Interviewer: What is the target?

Designer: It is a BLUF domain-containing protein from an uncultured Litoreibacter species. The site spans a helix carrying F61, M65 and K66, a strand carrying V75 and Q78, and loops around D12 and D72.

Interviewer: The binder is an antibody Fv, and each chain is numbered sequentially.

Target sequence: MICVVYSSVASDFVDEEDVQKILTRAEVHNAKTGITGALVYDGRRFCQLLEGNDDAVTSMFDDIMKDARHGDIKVMAQMEVADRRFPSWAMLRVEEPEFQTMLEGLAIRPD

Starting design: VH: QVQLQQSGPELVKPGASVKISCKASGYSFTNTIISWVKQRPGEGPEWIGRILLAFSFKSSTGKFKDKATLTADKSSNTAYIHLSSLTSEDSAVYFCARELSPNTLAYWGQGTTLTVSS VL: DIQMTQSPASLSASVGEAVTITCRLSENVKTGVAWYQQKQGKSPQLLVYRASRLAEGVPSRFSGSGSGTQFSLKINSLQPEDFGTYYCQHYYEFPFTFGGGTKLEIK

Modelled complex:
């Protein structure tokens, strides 16, 4: 099982409605593929944490790389994990302080 | 200052394969996204796909799924496009490019001319 | 795929004139349009993004406008270095498509 943390820059035409569509589609997709995670959006950047089976998370990156609602994607961490840290959430939107706490728990430094 | 240097022109026969390189130079090569664009003479550019160098994550259009394979060598900060089963339709200039703003291309390589001669 | 129709296909103008190039899209792309300049034998260069924002180093004689399905690039007081081919591009959804181009020639 792997955990991947990435950041990206929202495309300049993205608004809050687009963010809600992203979250809704992610919840449906992640529930079907056994992926759990968290997302923060600060009005300019997305940061996302994803946990799941290696193949499922890797396959999800094909979709992430095709999504026009963001670009400038940077993978901040990719690691093997013994136990799922966010088992209850197909996709949880969090605020920046909570996301930073999650990264610190994984020993990942934010930019 | 990011610079993109592509490999030289290629002349190949139909049915062959070719691999075009794009070397990025600059301070940070980790997490660099390189996009690939095809341009036939007299036509507009056509987006092929893109790759994240550090982790080899990639995406390409359905039109190029079976034609183009994107790869990367993290240690040399180099992206590659492998074109297979070449036909005259594949004769074009191939550019690599890097994003400045999400999904817009500000830093371009010099281009690689591919000629597939029947 | 979102279709882009660029007009005119070619245009002749003199140094010092003003020209306008248009791009029409089959779907609403909000402000997700960029403009590129390409000189013969060279790679494209980004001029405008977000419909109206000039890229760094682009002279103020260039301006972009529009939203939704119709966009324009205007060049005021043409200079000799402005002759070449201009492309619009949307980046609203994958795949990102380019217009067919407008060749700008010296009259």

How are the trials judged?

Designer: Each is compared with the working design, the best so far. Structures and outcomes alike are computed, and no affinity is measured.

Interviewer: What happens with heavy-chain I33→F/S59→R?

Designer: Predicted affinity decreases sharply, so the starting design stays. Heavy-chain I33 in CDR-H1 rests against target D72 and I73, and S59 in CDR-H2 against target M65 and K66. The variant has no reliable pose. Both replacements are bulkier and may crowd the interface, but their effects cannot be separated.

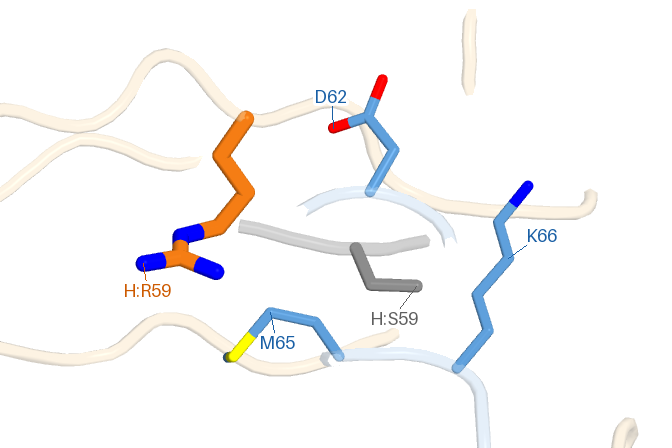
Heavy-chain S59→R is overlaid on the earlier pose near target D62, M65 and K66, with the old side chain gray, the new orange and target residues blue. Here and below, any dashes link polar atoms that lie close in one sampled model; the text goes by what most predictions agree on, which may be fewer bonds.

Interviewer: And heavy-chain R50→L/F57→W/N103→G?

Designer: The variant is predicted to bind worse and is set aside. Originally, heavy-chain R50 hydrogen-bonds to the target's M65 backbone, F57 lies against target F61 and V75, and N103 bonds to target S11 and the A68 and H70 backbone. The new placement is uncertain, but leucine and glycine cannot make those side-chain bonds, and tryptophan needs more room.

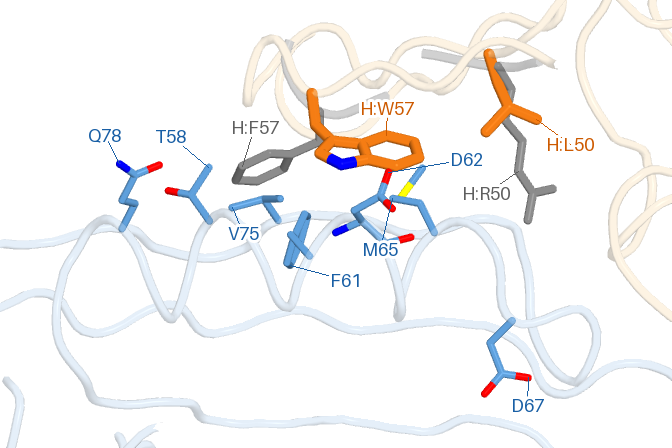
Heavy-chain F57→W/R50→L is shown with target F61, M65 and V75.

Interviewer: What about heavy-chain F57→Y/P102→T with light-chain T31→N?

Designer: The modelled interface improves, and this becomes the working design. Heavy-chain Y57 keeps the ring contacts with target F61 and V75, adds T58 and hydrogen-bonds to Q78, plausibly suiting a greasy patch with a polar rim. In CDR-H3, T102 gives up proline's contacts with target V9, S11 and G71. Light-chain position 31 still only grazes target D12 and F13, while light-chain Y91 loses D12 and heavy-chain I33 loses D72. The gain belongs to the whole set.

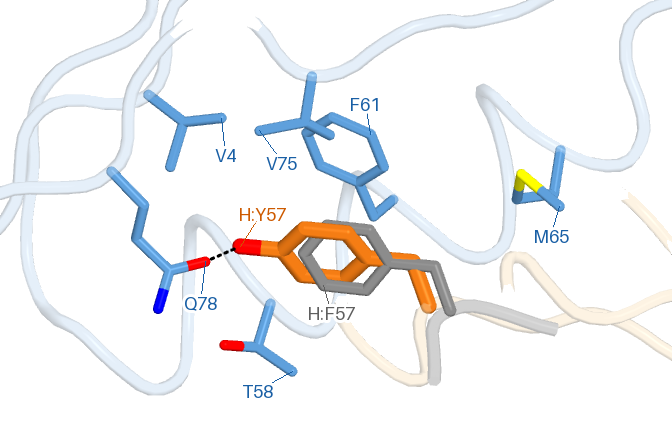
Heavy-chain F57→Y is shown with target T58, F61, V75 and Q78.

Interviewer: How does heavy-chain S59→D/S101→D fare?

Designer: Computed binding goes down steeply, and neither substitution is kept. Heavy-chain S59 touches target D62, M65 and K66, while S101 brushes target D72. No dependable pose emerges, but each new aspartate would sit near a target aspartate, so charge repulsion is a reasonable guess.

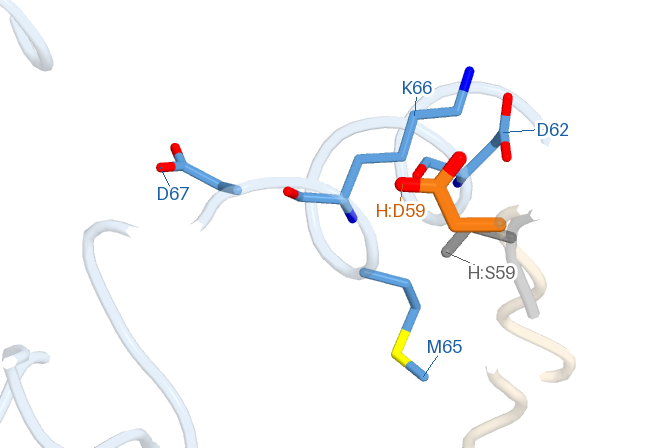
Heavy-chain S59→D is overlaid on the earlier pose near target D62, M65 and K66.

Interviewer: What comes of heavy-chain N31→E/Y57→E/T102→N?

Designer: The set is predicted to be very harmful and is dropped. Heavy-chain N31 touches target K74 and hydrogen-bonds to the V75 backbone, whereas T102 has no stable partner. The variant cannot be placed confidently. Glutamate at 31 lacks asparagine's side-chain donor, and at 57 it would put charge against target F61 and V75, so either could be costly.

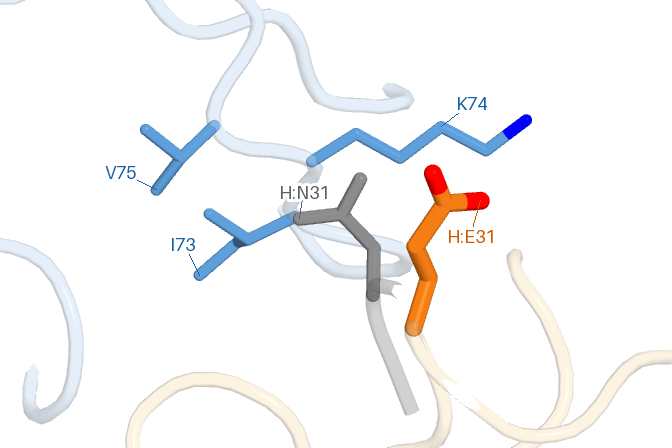
Heavy-chain N31→E is shown with target I73, K74 and V75.

Interviewer: Take heavy-chain F55→Y/L100→Q/S101→N.

Designer: Predicted affinity increases, and all three carry forward. In CDR-H2, Y55 covers target V75 and Q78 as phenylalanine does. In CDR-H3, Q100 skims target D72, where leucine has no lasting contact, and N101 skims it much as serine does. Neutral polar groups may suit this acidic neighbor, but the contacts hardly explain the gain.

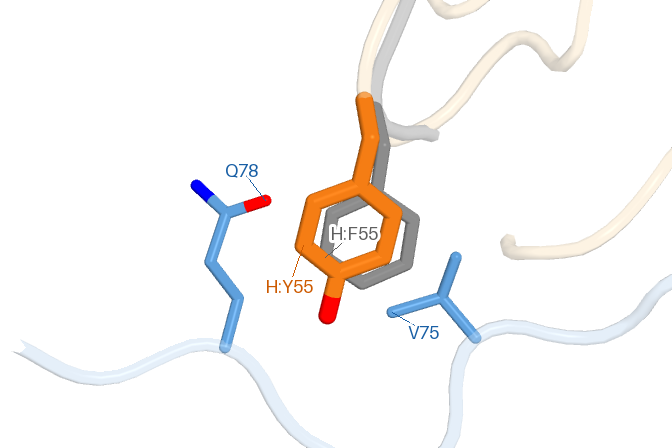
Heavy-chain F55→Y is shown with target V75 and Q78.

Interviewer: And heavy-chain Y57→F/S59→K with light-chain Y91→V?

Designer: The modelled interface deteriorates badly, so the working design stands. Phenylalanine lacks the hydroxyl for bonding to target Q78. Heavy-chain S59 by now hydrogen-bonds to target D62, and lysine may be too long there or repelled by target K66. Valine removes the light-chain CDR-L3 ring that lies on target F13. Without a trustworthy pose, these remain possibilities.

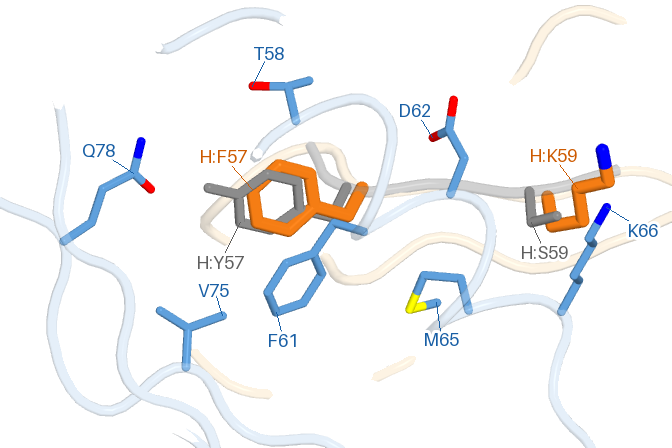
Heavy-chain Y57→F/S59→K is shown with target F61, D62, K66 and Q78.

Interviewer: What does heavy-chain A54→G with light-chain A55→F do?

Designer: Computed binding goes up, and both join the working design. Neither position, in CDR-H2 and CDR-L2 respectively, holds a steady target contact before or after, and heavy-chain S59 actually loses its packing and backbone bond with target D62. Loop shape may matter, but the contacts offer no explanation.

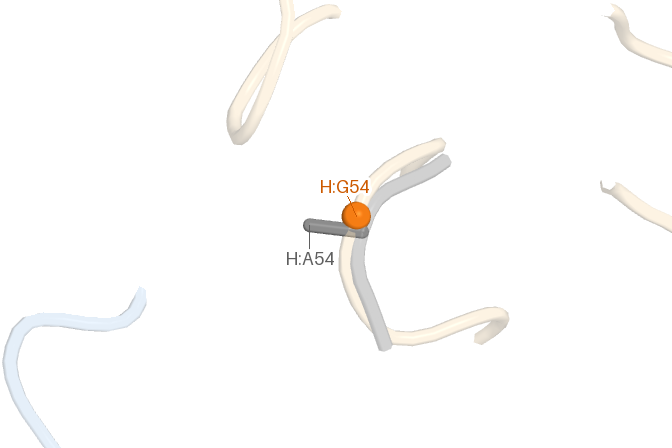
Heavy-chain A54→G is shown, with no target residue near enough to draw.

Interviewer: How about heavy-chain Y57→L with light-chain F94→K?

Designer: This pair is predicted to bind far worse and is discarded. Heavy-chain Y57 covers target T58, F61, M65 and V75 and bonds to Q78, while light-chain F94 leans on target K66. The variant's pose is unresolved. Leucine offers neither ring nor hydroxyl, and lysine would bring like charges together.

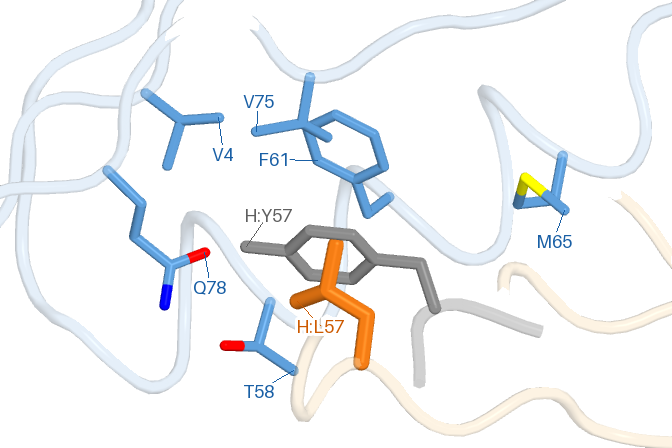
Heavy-chain Y57→L is overlaid on the earlier pose near target F61, M65, V75 and Q78.

Interviewer: What is the outcome of heavy-chain Y55→V/Y57→Q/N101→S?

Designer: Predicted affinity decreases greatly, leaving the working design unchanged. Both tyrosines lie against target V75 and reach Q78, whereas heavy-chain N101 only brushes target D72. No convincing pose remains. Losing both rings probably leaves the hydrophobic patch poorly covered, though no substitution is isolated.

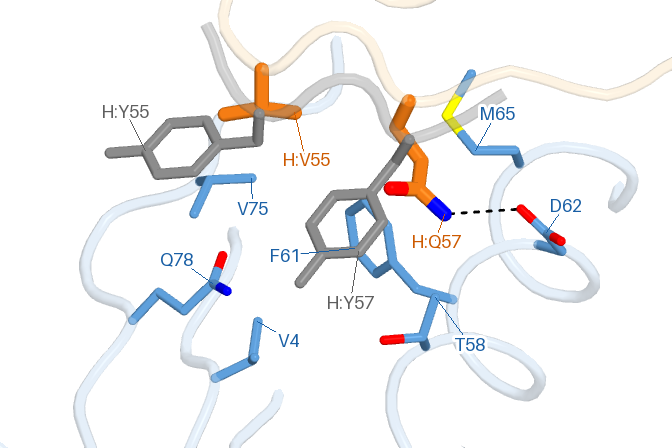
Heavy-chain Y57→Q/Y55→V is shown with target F61, M65, V75 and Q78.

Interviewer: And heavy-chain R50→L/N103→H?

Designer: Together they are predicted to be strongly harmful, and neither stays. Heavy-chain R50 bonds to the target backbone at M65, and N103 at A68 and H70. The new pose is uncertain. Backbone bonds demand precise geometry, which histidine may miss, and leucine has no side-chain donor. Both trials containing R50→L also alter N103, so blame cannot be divided.

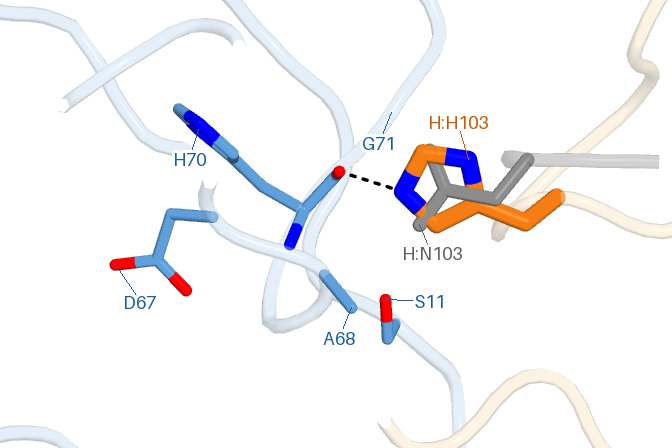
Heavy-chain N103→H is shown with target S11, A68, H70 and G71.

Interviewer: What follows from heavy-chain I33→S with light-chain F96→L?

Designer: Computed binding goes down a long way, and the pair is rejected. Serine loses isoleucine's contacts with target D72 and I73, and leucine loses phenylalanine's contact with target A68. The pose shifts, and heavy-chain Y55 takes over N31's bond to the target V75 backbone. Smaller side chains may leave the binder less well supported.

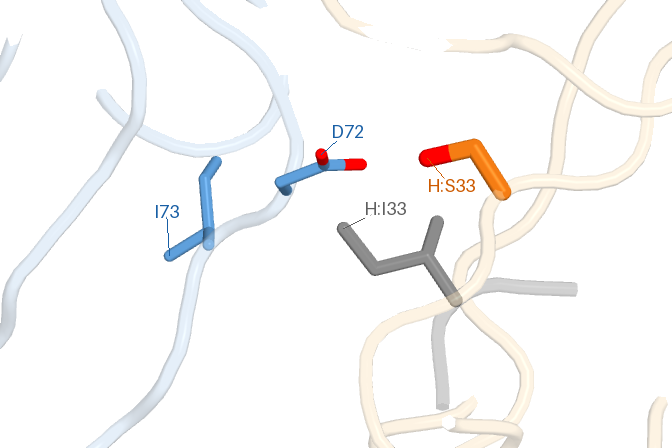
Heavy-chain I33→S is shown with target D72 and I73.

Interviewer: What about heavy-chain L52→E/Y57→F?

Designer: The modelled interface deteriorates severely, so neither is retained. In CDR-H2, L52 lightly touches target M65, I73 and V75. Glutamate instead meets target K74 and V75 and bonds to the V75 backbone, while heavy-chain N31 switches its bond to target D72. Heavy-chain F57 touches target I2, T58 and Q78, losing F61, M65, V75 and the hydrogen bond. The new bonds apparently cannot repay the lost packing.

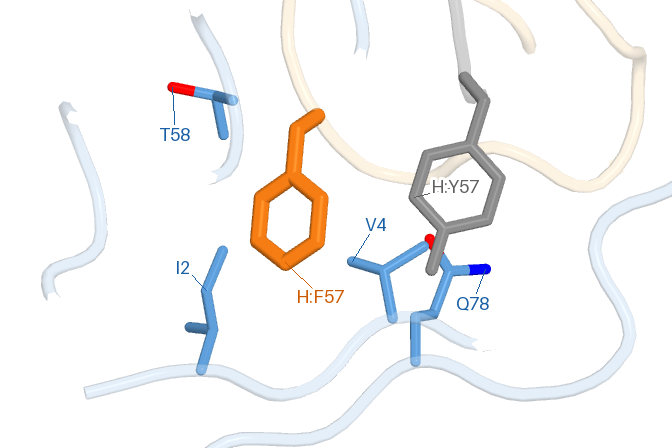
Heavy-chain Y57→F is shown near target I2, T58 and Q78, with the old binder overlaid on the new pose.

Interviewer: How does heavy-chain I51→L/L52→I/Y55→K turn out?

Designer: It is predicted to bind much worse and goes no further. Heavy-chain I51 and L52 make only glancing contacts, including target M65, while Y55 covers target V75 and Q78. The variant has no credible pose. Trading that ring for a charge may hurt, as may altered branching at 51 and 52.

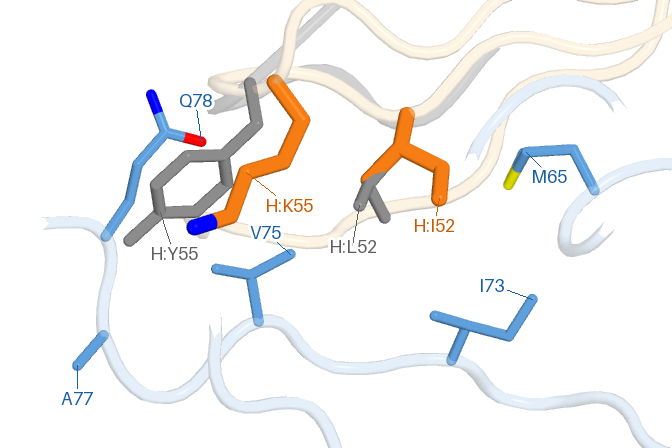
Heavy-chain L52→I/Y55→K is overlaid on the earlier pose near target M65, I73, V75 and Q78.

Interviewer: And heavy-chain L53→A/T104→V?

Designer: The pair is predicted to be helpful and enters the working design. Neither position, in CDR-H2 and CDR-H3, touches the target consistently before or after. However, heavy-chain L52 now settles against target M65 and I73, while I33 loses target D72. The benefit may come indirectly from how the loops sit.

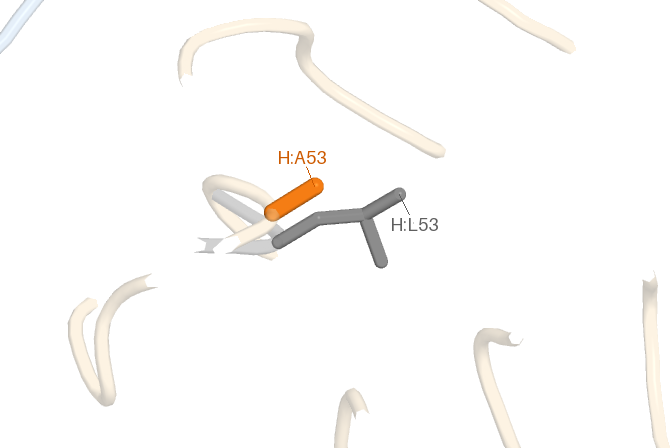
Heavy-chain L53→A is shown, with no target residue within drawing range.

Interviewer: What does heavy-chain S56→G with light-chain F96→L give?

Designer: Predicted affinity is about the same, so the working design stays. Heavy-chain position 56 has no steady contact either way. Light-chain L96 loses target A68, but neighboring F94 picks up target D67 and A68, perhaps compensating. This hints that heavy-chain I33→S matters more in the earlier pairing with F96→L, although the backgrounds differ.

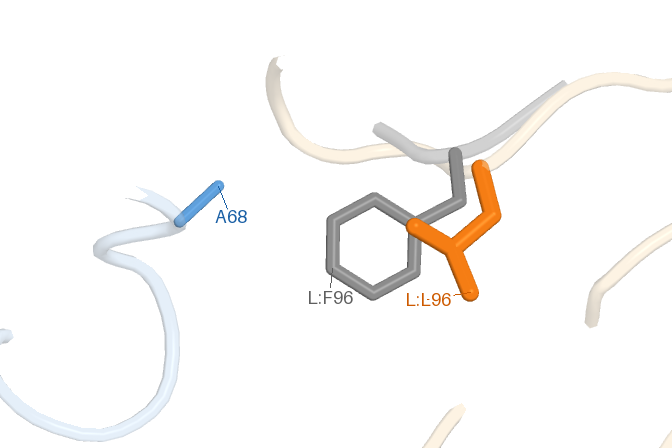
Light-chain F96→L is shown with target A68.

Interviewer: Which design is best overall?

Designer: The one carrying heavy-chain L53→A/A54→G/F55→Y/F57→Y/L100→Q/S101→N/P102→T/T104→V and light-chain T31→N/A55→F. It has a confident modelled interface and is predicted to bind far better than the start.

Final design: VH: QVQLQQSGPELVKPGASVKISCKASGYSFTNTIISWVKQRPGEGPEWIGRILAGYSYKSSTGKFKDKATLTADKSSNTAYIHLSSLTSEDSAVYFCAREQNTNVLAYWGQGTTLTVSS VL: DIQMTQSPASLSASVGEAVTITCRLSENVKNGVAWYQQKQGKSPQLLVYRASRLFEGVPSRFSGSGSGTQFSLKINSLQPEDFGTYYCQHYYEFPFTFGGGTKLEIK

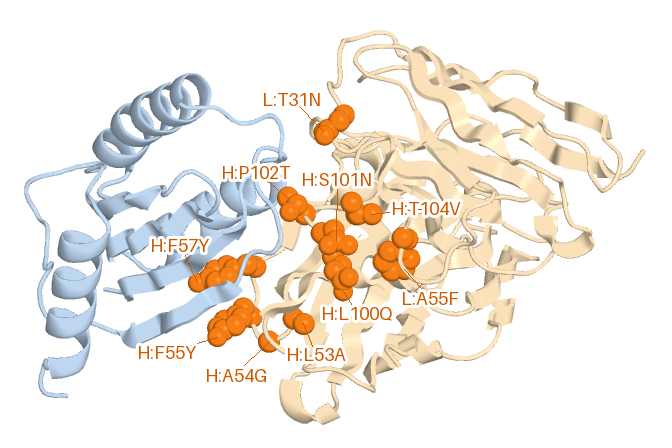
The whole final complex shows the target in pale blue, the binder in pale orange and the changed side chains as orange spheres.

Interviewer: What does this target want from a binder?

Designer: The predictions favor hydrophobic cover over target F61, M65, I73 and V75. That means aromatic rings at heavy-chain 55 and 57, with tyrosine at 57 also bonding to target Q78, and aliphatic side chains at heavy-chain 33 and 52. Around this patch, they favor heavy-chain N31, R50 and N103 hydrogen-bonding to the target backbone, and a small serine at 59. Heavy-chain T102 ends up bonding through its backbone to target D72.

Light-chain N31 and R50 give target D12 a hydrogen bond and a salt bridge, K30 and Y92 meet target F13, and F94 rests on target K66. Light-chain 96 appears more forgiving.

The predictions disfavor sets that remove the heavy-chain rings, replace the backbone-bonding residues, resize heavy-chain 33 or put charge at heavy-chain 52, 55, 57 or 59. Since every trial combines substitutions, these preferences for individual positions remain inferences.